# Substitutions in an antibody Fv against a molybdopterin-binding domain protein

The target is an oxidoreductase molybdopterin-binding domain-containing protein from Acetobacteraceae, possibly a single domain of it. The site comprises two helical stretches, a short strand and the loops around them.

Target sequence: MRRVTRRLRGVVPALALLLLGFAARADMAPHAAAAPPSAIIIIGDGGKTVSLGAEDFAKLARVRVEVSFATEHGPRHAVFEGPLLWTLLGESGVIDLAKPRGTVGRVVIVTGWDGYRVALALGEIAPQFEGKQVIVAERKDGQALEAGHFRLVVPGDKMGGRSLRDVARITVNEGQESPP

Starting Fv: VH: QVQLTESGPGLVAPSQSLSITCTVSGFSSALMIVHWVRQPPGKGLEWLVVIRNDGDTNYNSALKSRLSISKDNSKSQVFLKMNSLQTDDTAMYYCARLQSMSYWGQGTTLTVSS VL: DIELTQSPATLSVTPGDSVSLSCRASQSVDAVLHWYQQKSHESPRLLIKYATTLESGIPSRFSGSGSGTDFTLSINSVETEDFGMYFCQQASSSSYTFGGGTKLEIK

Predicted complex (target, then binder):
């Protein structure tokens, strides 16, 4: 008999606590962590946060981006307008874009209201590297999107999987294999 | 529209302290990041300090021992204090808003003279 | 602190000329470098942020380039309203530094 199965003791309480905490946090998290309809949460260095709404976006220059990508229903073409993701991160005040570990080691995670996640290397949007003009759009084809429905737009992709409709949260991480 | 207005004492004797106020319209914005920048007559711009929406601050390292910054969210005001004034502290003092300083006040002149 | 060296100190040109203003940082600031214009008796005005992004309302004859330590502000076909001082400014980490400025003046 294997005393090794005592791990059961440690695992079971931790697992039960995780399941209970996960369930409670999942119920609380969708209700508590869901961004207000008109705001995006940016999570930066040391866990500092800022909540940005339409009035904050109005202070930032818009960039016009034309995109064309394949969908299950054929190609889609659109013109989106909004601030560059790079500019939005810099203006947030909670992310140091020039910190020593630099651009090459960091990842931007964009999360939608439904939990859908898109990852971007910080270097692919940084002007000193690829400089891809990724925007957080508030307008499409000359029309304002519904208030609070900001869209991540990634130009140059052949598929639309990184076109995230209802941006809720943007996190800049150190490129860890898997966040805790 | 974003507006910033500086107000201060105008004339101060050497060795005294400066206290100037930046009043910021639209203070409810999450992008409430305020810098102080000064410009001596006929000279360039010198960054002094920043305060962020959560109260975090960074100071010009050469002036840090003489500077402090604070804010009052209920009054939409940011306060700069500088101690031990000397004549070479004579300058136009600006507040500027956003991390990239997209919006500037018109400035307030400080003269340090006997 | 990071030092920014602007050159030339003064640039004399005729309207219609195209010019380039240099800003060199003592160490890399990646692309976190901004350009300001200041006309006589006015507050500074942001022209370009993050090295290359033109601020809303700024004429398209202005452009920015560079990264790391070497940055350039370019003005295609200078107009009479463009004469004045130009400052670069870096915002790396907790340090915010202005360059000494370049005066753009009529020849």
């Amino acid at each position: 008999m294997r005393r090794v199965t005592r791990r059961l003791r440690g695992v079971v309480p931790a697992l039960a606590l995780l399941l209970l905490g996960f369930a409670a946090r999942a119920d609380m998290a969708p209700h508590a962590a869901a961004a207000p309809p008109s705001a995006i949460i940016i999570i930066g260095d040391g866990g500092k946060t800022v909540s940005l709404g339409a009035e904050d976006f109005a202070k930032l220059a818009r960039v016009r981006v034309e995109v064309s990508f394949a969908t299950e229903h054929g190609p889609r073409h659109a013109v989106f307008e909004g601030p560059l993701l790079w500019t939005l991160l810099g203006e947030s005040g909670v992310i140091d874009l020039a910190k020593p570990r630099g651009t090459v080691g960091r990842v931007v995670i964009v999360t939608g209201w439904d939990g859908y996640r898109v990852a971007l290397a910080l270097g692919e949007i940084a002007p000193q590297f690829e400089g891809k003009q990724v925007i957080v759009a508030e307008r499409k084809d000359g029309q304002a999107l519904e208030a609070g429905h900001f869209r991540l737009v990634v130009p140059g992709d052949k598929m639309g999987g990184r076109s995230l409709r209802d941006v809720a949260r943007i996190t800049v991480n150190e490129g860890q294999e898997s966040p805790p | 529209q974003v507006q910033l207005t500086e107000s201060g004492p105008g004339l101060v004797a050497p060795s005294q302290s400066l206290s100037i106020t930046c009043t910021v319209s639209g203070f409810s914005s999450a992008l409430m990041i305020v810098h102080w920048v000064r410009q001596p007559p006929g000279k360039g711009l010198e960054w002094l300090v920043v305060i962020r929406n959560d109260g975090d601050t960074n100071y010009n390292s050469a002036l840090k021992s003489r500077l402090s910054i604070s804010k009052d969210n209920s009054k939409s005001q940011v306060f700069l204090k500088m101690n031990s004034l000397q004549t070479d502290d004579t300058a136009m003092y600006y507040c500027a808003r956003l991390q990239s300083m997209s919006y500037w006040g018109q400035g307030t002149t400080l003269t340090v003279s006997s | 602190d990071i030092e920014l060296t602007q050159s030339p100190a003064t640039l004399s040109v005729t309207p219609g000329d195209s010019v380039s203003l240099s800003c060199r940082a003592s160490q890399s600031v990646d692309a976190v470098l901004h350009w300001y214009q200041q006309k006589s008796h006015e507050s500074p005005r942001l022209l370009i942020k993050y090295a290359t992004t033109l601020e809303s309302g700024i004429p398209s004859r202005f452009s920015g380039s560079g990264s790391g330590t070497d940055f350039t502000l370019s003005i295609n076909s200078v107009e009479t309203e463009d004469f004045g001082m130009y400052f670069c400014q870096q915002a790396s980490s907790s340090s915010y530094t202005f360059g000494g400025g370049t005066k753009l003046e009529i020849k």

All structures and binding outcomes here came from computational prediction, not from experiment. Numbering is sequential along each chain rather than by an antibody scheme. Binder residues are marked heavy or light, and unmarked residues belong to the target.

At the start, heavy Leu31 rested against Leu52 and Asp56, heavy Val2 met Lys59, and heavy Asp56 formed a salt bridge with Lys48. Heavy Gln99, heavy Ser100 and light Tyr50 hydrogen-bonded to Glu91, while light CDR1 lay along Leu97, Ala98, Pro127 and Gln128. Each design was made from the best so far, the parent, and compared with it.

## Design 1

Heavy Asp56→Glu with heavy Tyr103→Asp was predicted to be severely damaging. The first lengthened the CDR2 partner of Lys48, and the second replaced a CDR3 ring that grazed Lys59 with a small acid. The complex could not be placed reliably, and neither substitution could be blamed alone.

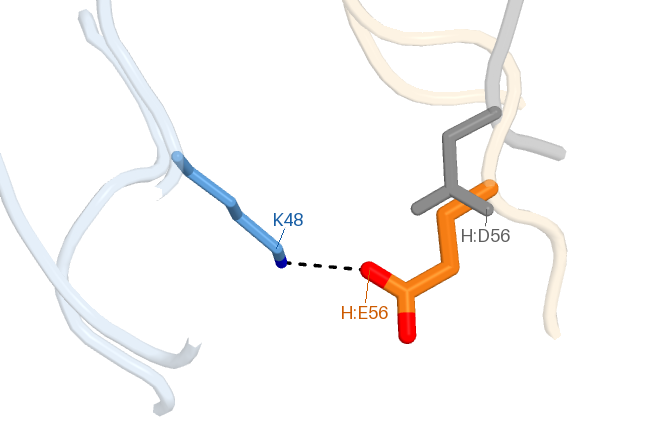
Heavy Asp56→Glu near Lys48, with the old side chain gray, the new one orange and the target blue. Only one of the repeated predictions is pictured each time, with dashes for its possible hydrogen bonds; only those that persist from model to model count as bonds in the text.

## Design 2

Light Thr53→Ser was predicted to be damaging. The CDR2 threonine had brushed Leu84 and Thr87, whereas serine brushed Pro127 in a shifted pose. Heavy Arg97 gained a salt bridge to Glu91, but heavy Gln99 lost its backbone hydrogen bond there, and light Tyr50 lost packing with Gly90 and Leu97. The threonine methyl may have helped seat the light chain.

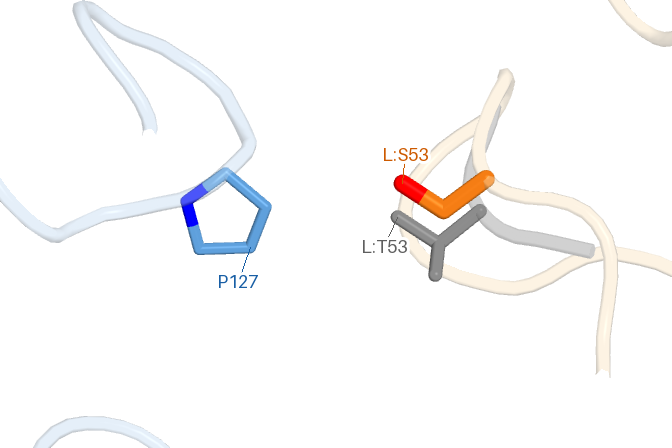
Light Thr53→Ser beside Pro127, with the old binder superposed on the new pose.

## Design 3

The prediction for heavy Leu98→Val with light Val29→Glu was severely damaging. The CDR3 leucine had lain lightly against Lys59 and Glu91, and valine packed against Glu91 alone. Light position 29 traded a faint contact with Ala98 for one with Pro100. The pose moved again, bringing heavy Arg97 to Glu91 while heavy Gln99 lost its hold on that residue.

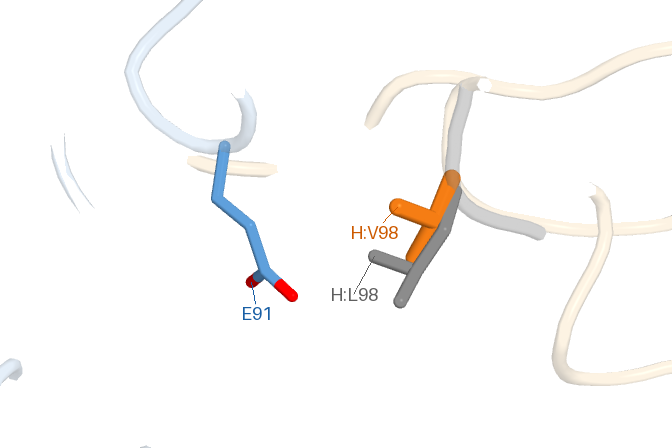
Heavy Leu98→Val beside Glu91, with the old binder superposed on the new pose.

## Design 4

Light Tyr50→Phe was predicted to be severely damaging. This CDR2 tyrosine had nestled among Trp86, Thr87, Gly90, Glu91 and Leu97, hydrogen-bonding to the backbone of Gly90 and Glu91 and to the Glu91 side chain. With phenylalanine, no dependable pose emerged. Since only the hydroxyl was removed, its hydrogen bonds probably anchored the ring.

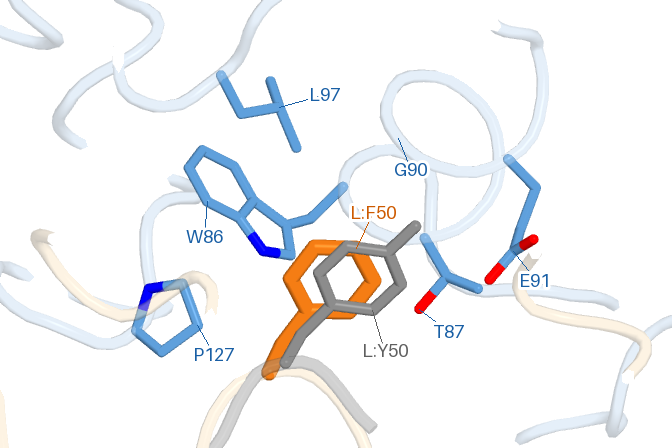
Light Tyr50→Phe among Trp86, Thr87, Gly90, Glu91 and Leu97, with the variant superposed on the earlier pose.

## Design 5

Together, heavy Asp56→Ala and light Ser92→Asn were predicted to be damaging. Alanine gave up the Lys48 salt bridge, and light position 92, in CDR3, moved from the edge of Asp96 and Ala98 to that of Leu97 and Pro100. The pose shifted with the same gains and losses elsewhere as in design 2, so the lost bridge was not necessarily the cause.

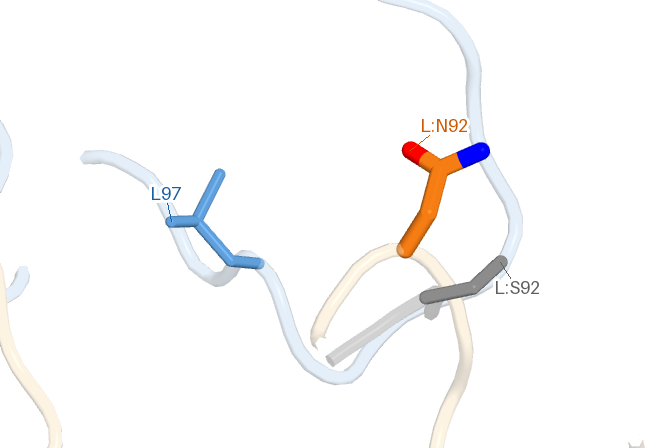
Light Ser92→Asn beside Leu97, with the old binder superposed on the new pose.

## Design 6

Heavy Ser29→Pro with heavy Leu31→Phe came out as severely damaging in the prediction. In CDR1, the serine had made no consistent contact, while the leucine had lain against Leu52 and Asp56. The variant found no convincing pose. Proline could have constrained the loop, or the ring could have been too bulky.

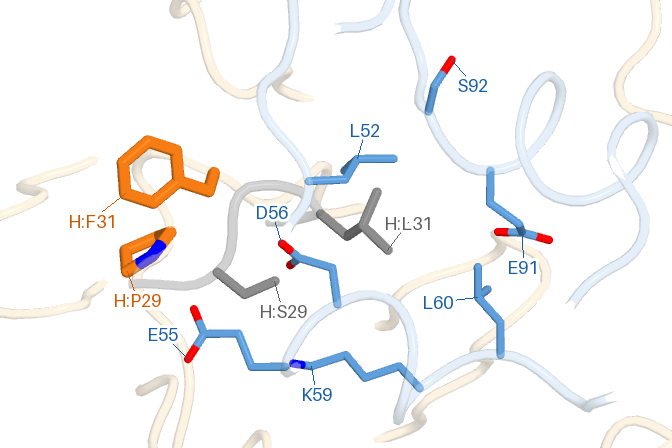
Heavy Leu31→Phe and heavy Ser29→Pro near Leu52, Asp56 and Lys59, with the variant superposed on the earlier pose.

## Design 7

Heavy Met32→Asp was predicted to be advantageous. Methionine had made no lasting contact from this CDR1 position, but aspartate formed a salt bridge with Lys59. Heavy Leu31 also reached Leu60, although light Tyr50 lost its packing with Leu97. Giving the lysine a countercharge was the likely benefit, and this design became the parent.

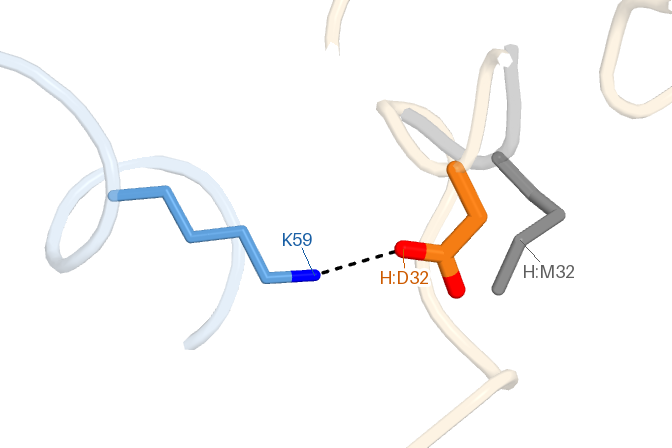
Heavy Met32→Asp beside Lys59.

## Design 8

Combining heavy Ser29→His and heavy Gln99→Tyr was predicted to be severely damaging. In the parent, the serine now hydrogen-bonded to Asp56 and Lys59, and the CDR3 glutamine lay against Glu91 with a backbone hydrogen bond. No reliable complex was obtained. Either ring might have crowded a close polar contact.

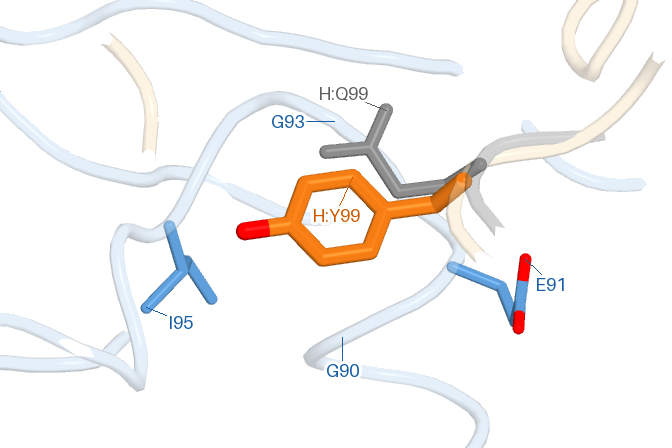
Heavy Gln99→Tyr near Gly90, Glu91, Gly93 and Ile95.

## Design 9

Heavy Gln99→Arg was predicted to be damaging. Arginine kept the glutamine's contacts with Glu91, added a hydrogen bond to its backbone and reached Gly93. However, it also came close to Lys48, whose salt bridge with heavy Asp56 disappeared. Repulsion between the positive charges may have outweighed the added contacts in this parent.

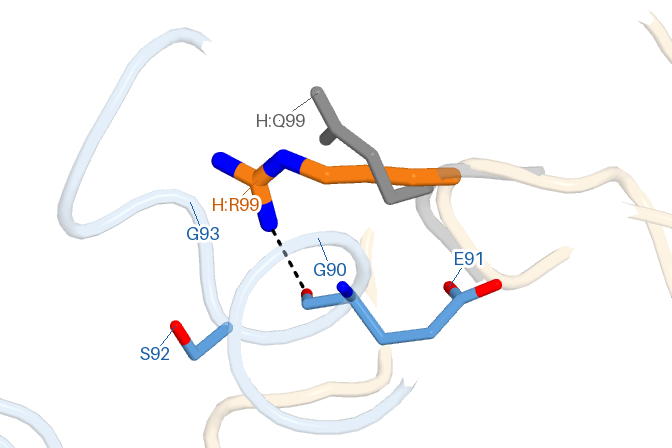
Heavy Gln99→Arg along Gly90, Glu91, Ser92 and Gly93.

## Design 10

The pairing of heavy Phe27→Lys and light Asp30→Tyr was predicted to be advantageous. In heavy CDR1, lysine just reached Lys59, where phenylalanine had made no stable contact. In light CDR1, tyrosine lay against Ala98, whereas aspartate had met Gln128. Light Tyr50 regained Leu97, heavy Ser29 reached Glu55, and heavy Arg97 replaced heavy Val2 against Lys59. The ring may have suited the nonpolar Ala98 surface, but the credit could not be divided. Both substitutions were carried forward.

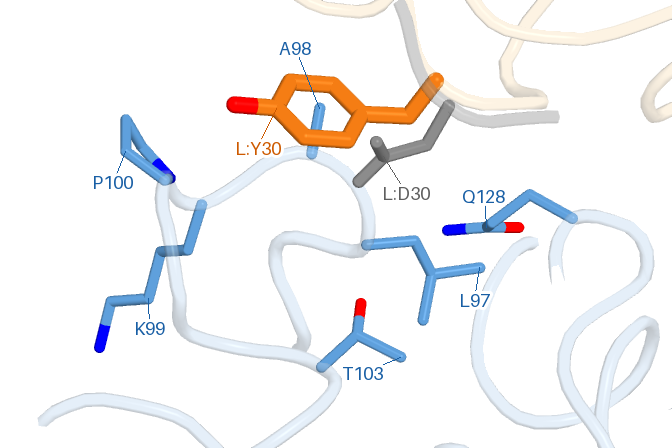
Light Asp30→Tyr near Leu97, Ala98, Lys99, Pro100 and Gln128.

## Design 11

Heavy Gln99→Arg with light Ala31→Ser was predicted to be tolerated, leaving the design about level with the parent. Arginine again added contacts with the Glu91 backbone and Gly93. Serine kept alanine's contact with Pro127 and hydrogen-bonded to Gln128. Against that, the Lys48 salt bridge and the bond from light Tyr50 to the Gly90 backbone were lost. Neither substitution was kept.

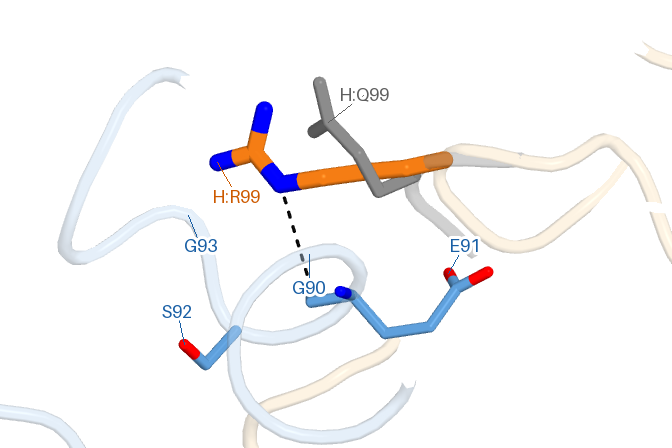
Heavy Gln99→Arg beside Gly90, Glu91, Ser92 and Gly93.

## Design 12

On its own, heavy Gln99→Arg was predicted to be tolerated, with no net gain, so the parent stood. The contacts gained and bonds lost around the arginine repeated those of design 11, suggesting that light Ser31 had contributed little. Unlike in design 9, no close approach to the Lys48 charge appeared, which may explain the milder result. The lost salt bridge could not, since it vanished in all three arginine designs.

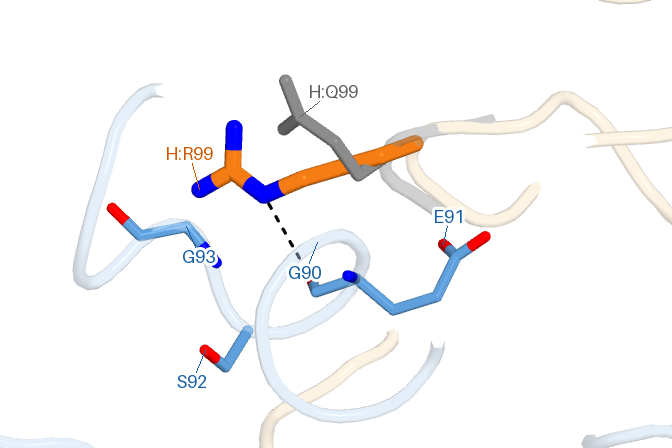
Heavy Gln99→Arg next to Gly90, Glu91, Ser92 and Gly93.

## Design 13

Heavy Leu31→Tyr was predicted to be severely damaging. Tyrosine touched the same residues as leucine, namely Leu52, Asp56, Leu60 and Glu91, but the backbone hydrogen bond to Asp56 was gone. Heavy Ser29 lost its contact with Glu55 and its bond to Lys59, and heavy Leu98 also left Lys59. The larger ring probably pushed the loop off the helix, a reading that also fitted the phenylalanine of design 6.

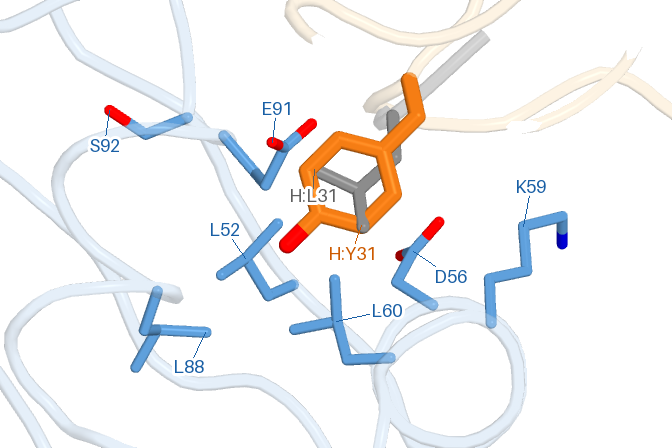
Heavy Leu31→Tyr among Leu52, Asp56, Lys59, Leu60 and Glu91.

## Design 14

For heavy Val34→Asp with light Ser93→Asp, the prediction was advantageous, and both were kept. Neither position, in heavy CDR1 and light CDR3 respectively, made steady contact with the target before or after. Heavy Val2 returned to Lys59 as heavy Arg97 stopped packing there, but the contacts did not really explain the gain.

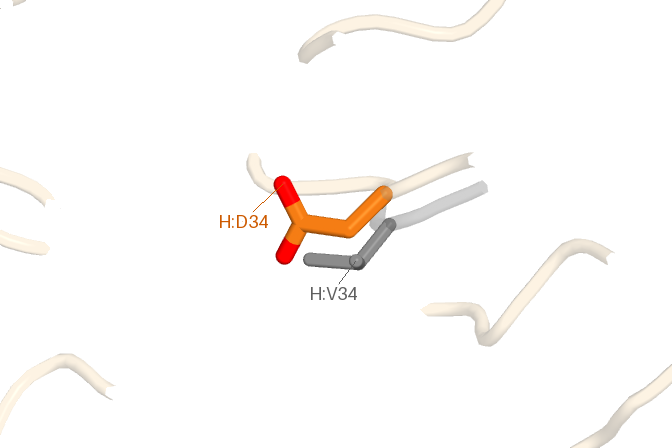
Heavy Val34→Asp, with no target residue close enough to be drawn.

## The final design

Design 14 was the best overall, predicted to be far better than the start and modelled with a confident interface. It carried heavy Phe27→Lys, Met32→Asp and Val34→Asp, and light Asp30→Tyr and Ser93→Asp.

Final Fv: VH: QVQLTESGPGLVAPSQSLSITCTVSGKSSALDIDHWVRQPPGKGLEWLVVIRNDGDTNYNSALKSRLSISKDNSKSQVFLKMNSLQTDDTAMYYCARLQSMSYWGQGTTLTVSS VL: DIELTQSPATLSVTPGDSVSLSCRASQSVYAVLHWYQQKSHESPRLLIKYATTLESGIPSRFSGSGSGTDFTLSINSVETEDFGMYFCQQASDSSYTFGGGTKLEIK

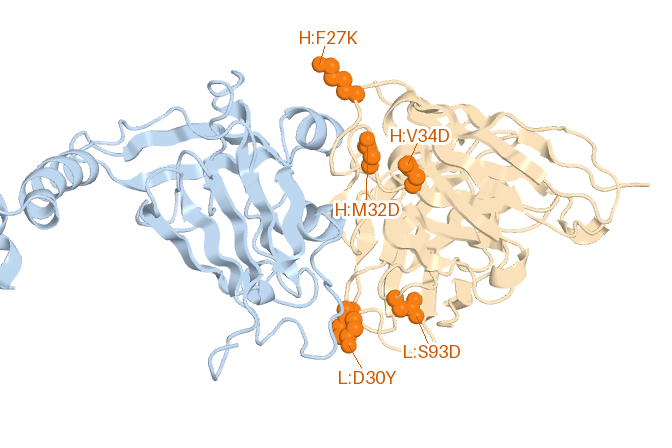
The final complex, with the target pale blue, the binder pale orange and the side chains that differ from the start as orange spheres.

## What this target wants from a binder

The predictions favored a binder anchored on both helices. At Gly90 and Glu91 they favored light Tyr50 with its hydroxyl intact, accompanied by hydrogen bonds from heavy Gln99 and heavy Ser100 and a salt bridge from light Lys49. Light Thr53, beside Leu84, was preferred to serine.

At Asp56 and Lys59, they favored an acid at heavy position 32 to pair with the lysine, and a medium aliphatic side chain, heavy Leu31, against Leu52 and Leu60. Heavy Ser29 supplied hydrogen bonds, and heavy Leu98 and heavy Tyr103 flanked Lys59, although these three were only ever changed in pairs. Heavy Lys27 with light Tyr30, and heavy Asp34 with light Asp93, were likewise supported only as pairs.

The predictions argued against aromatic bulk at heavy position 31, removal of the light Tyr50 hydroxyl, and substitutions that shifted the pose and broke the backbone bond between heavy Gln99 and Glu91. Arginine at heavy position 99 was at best neutral, despite its extra contacts.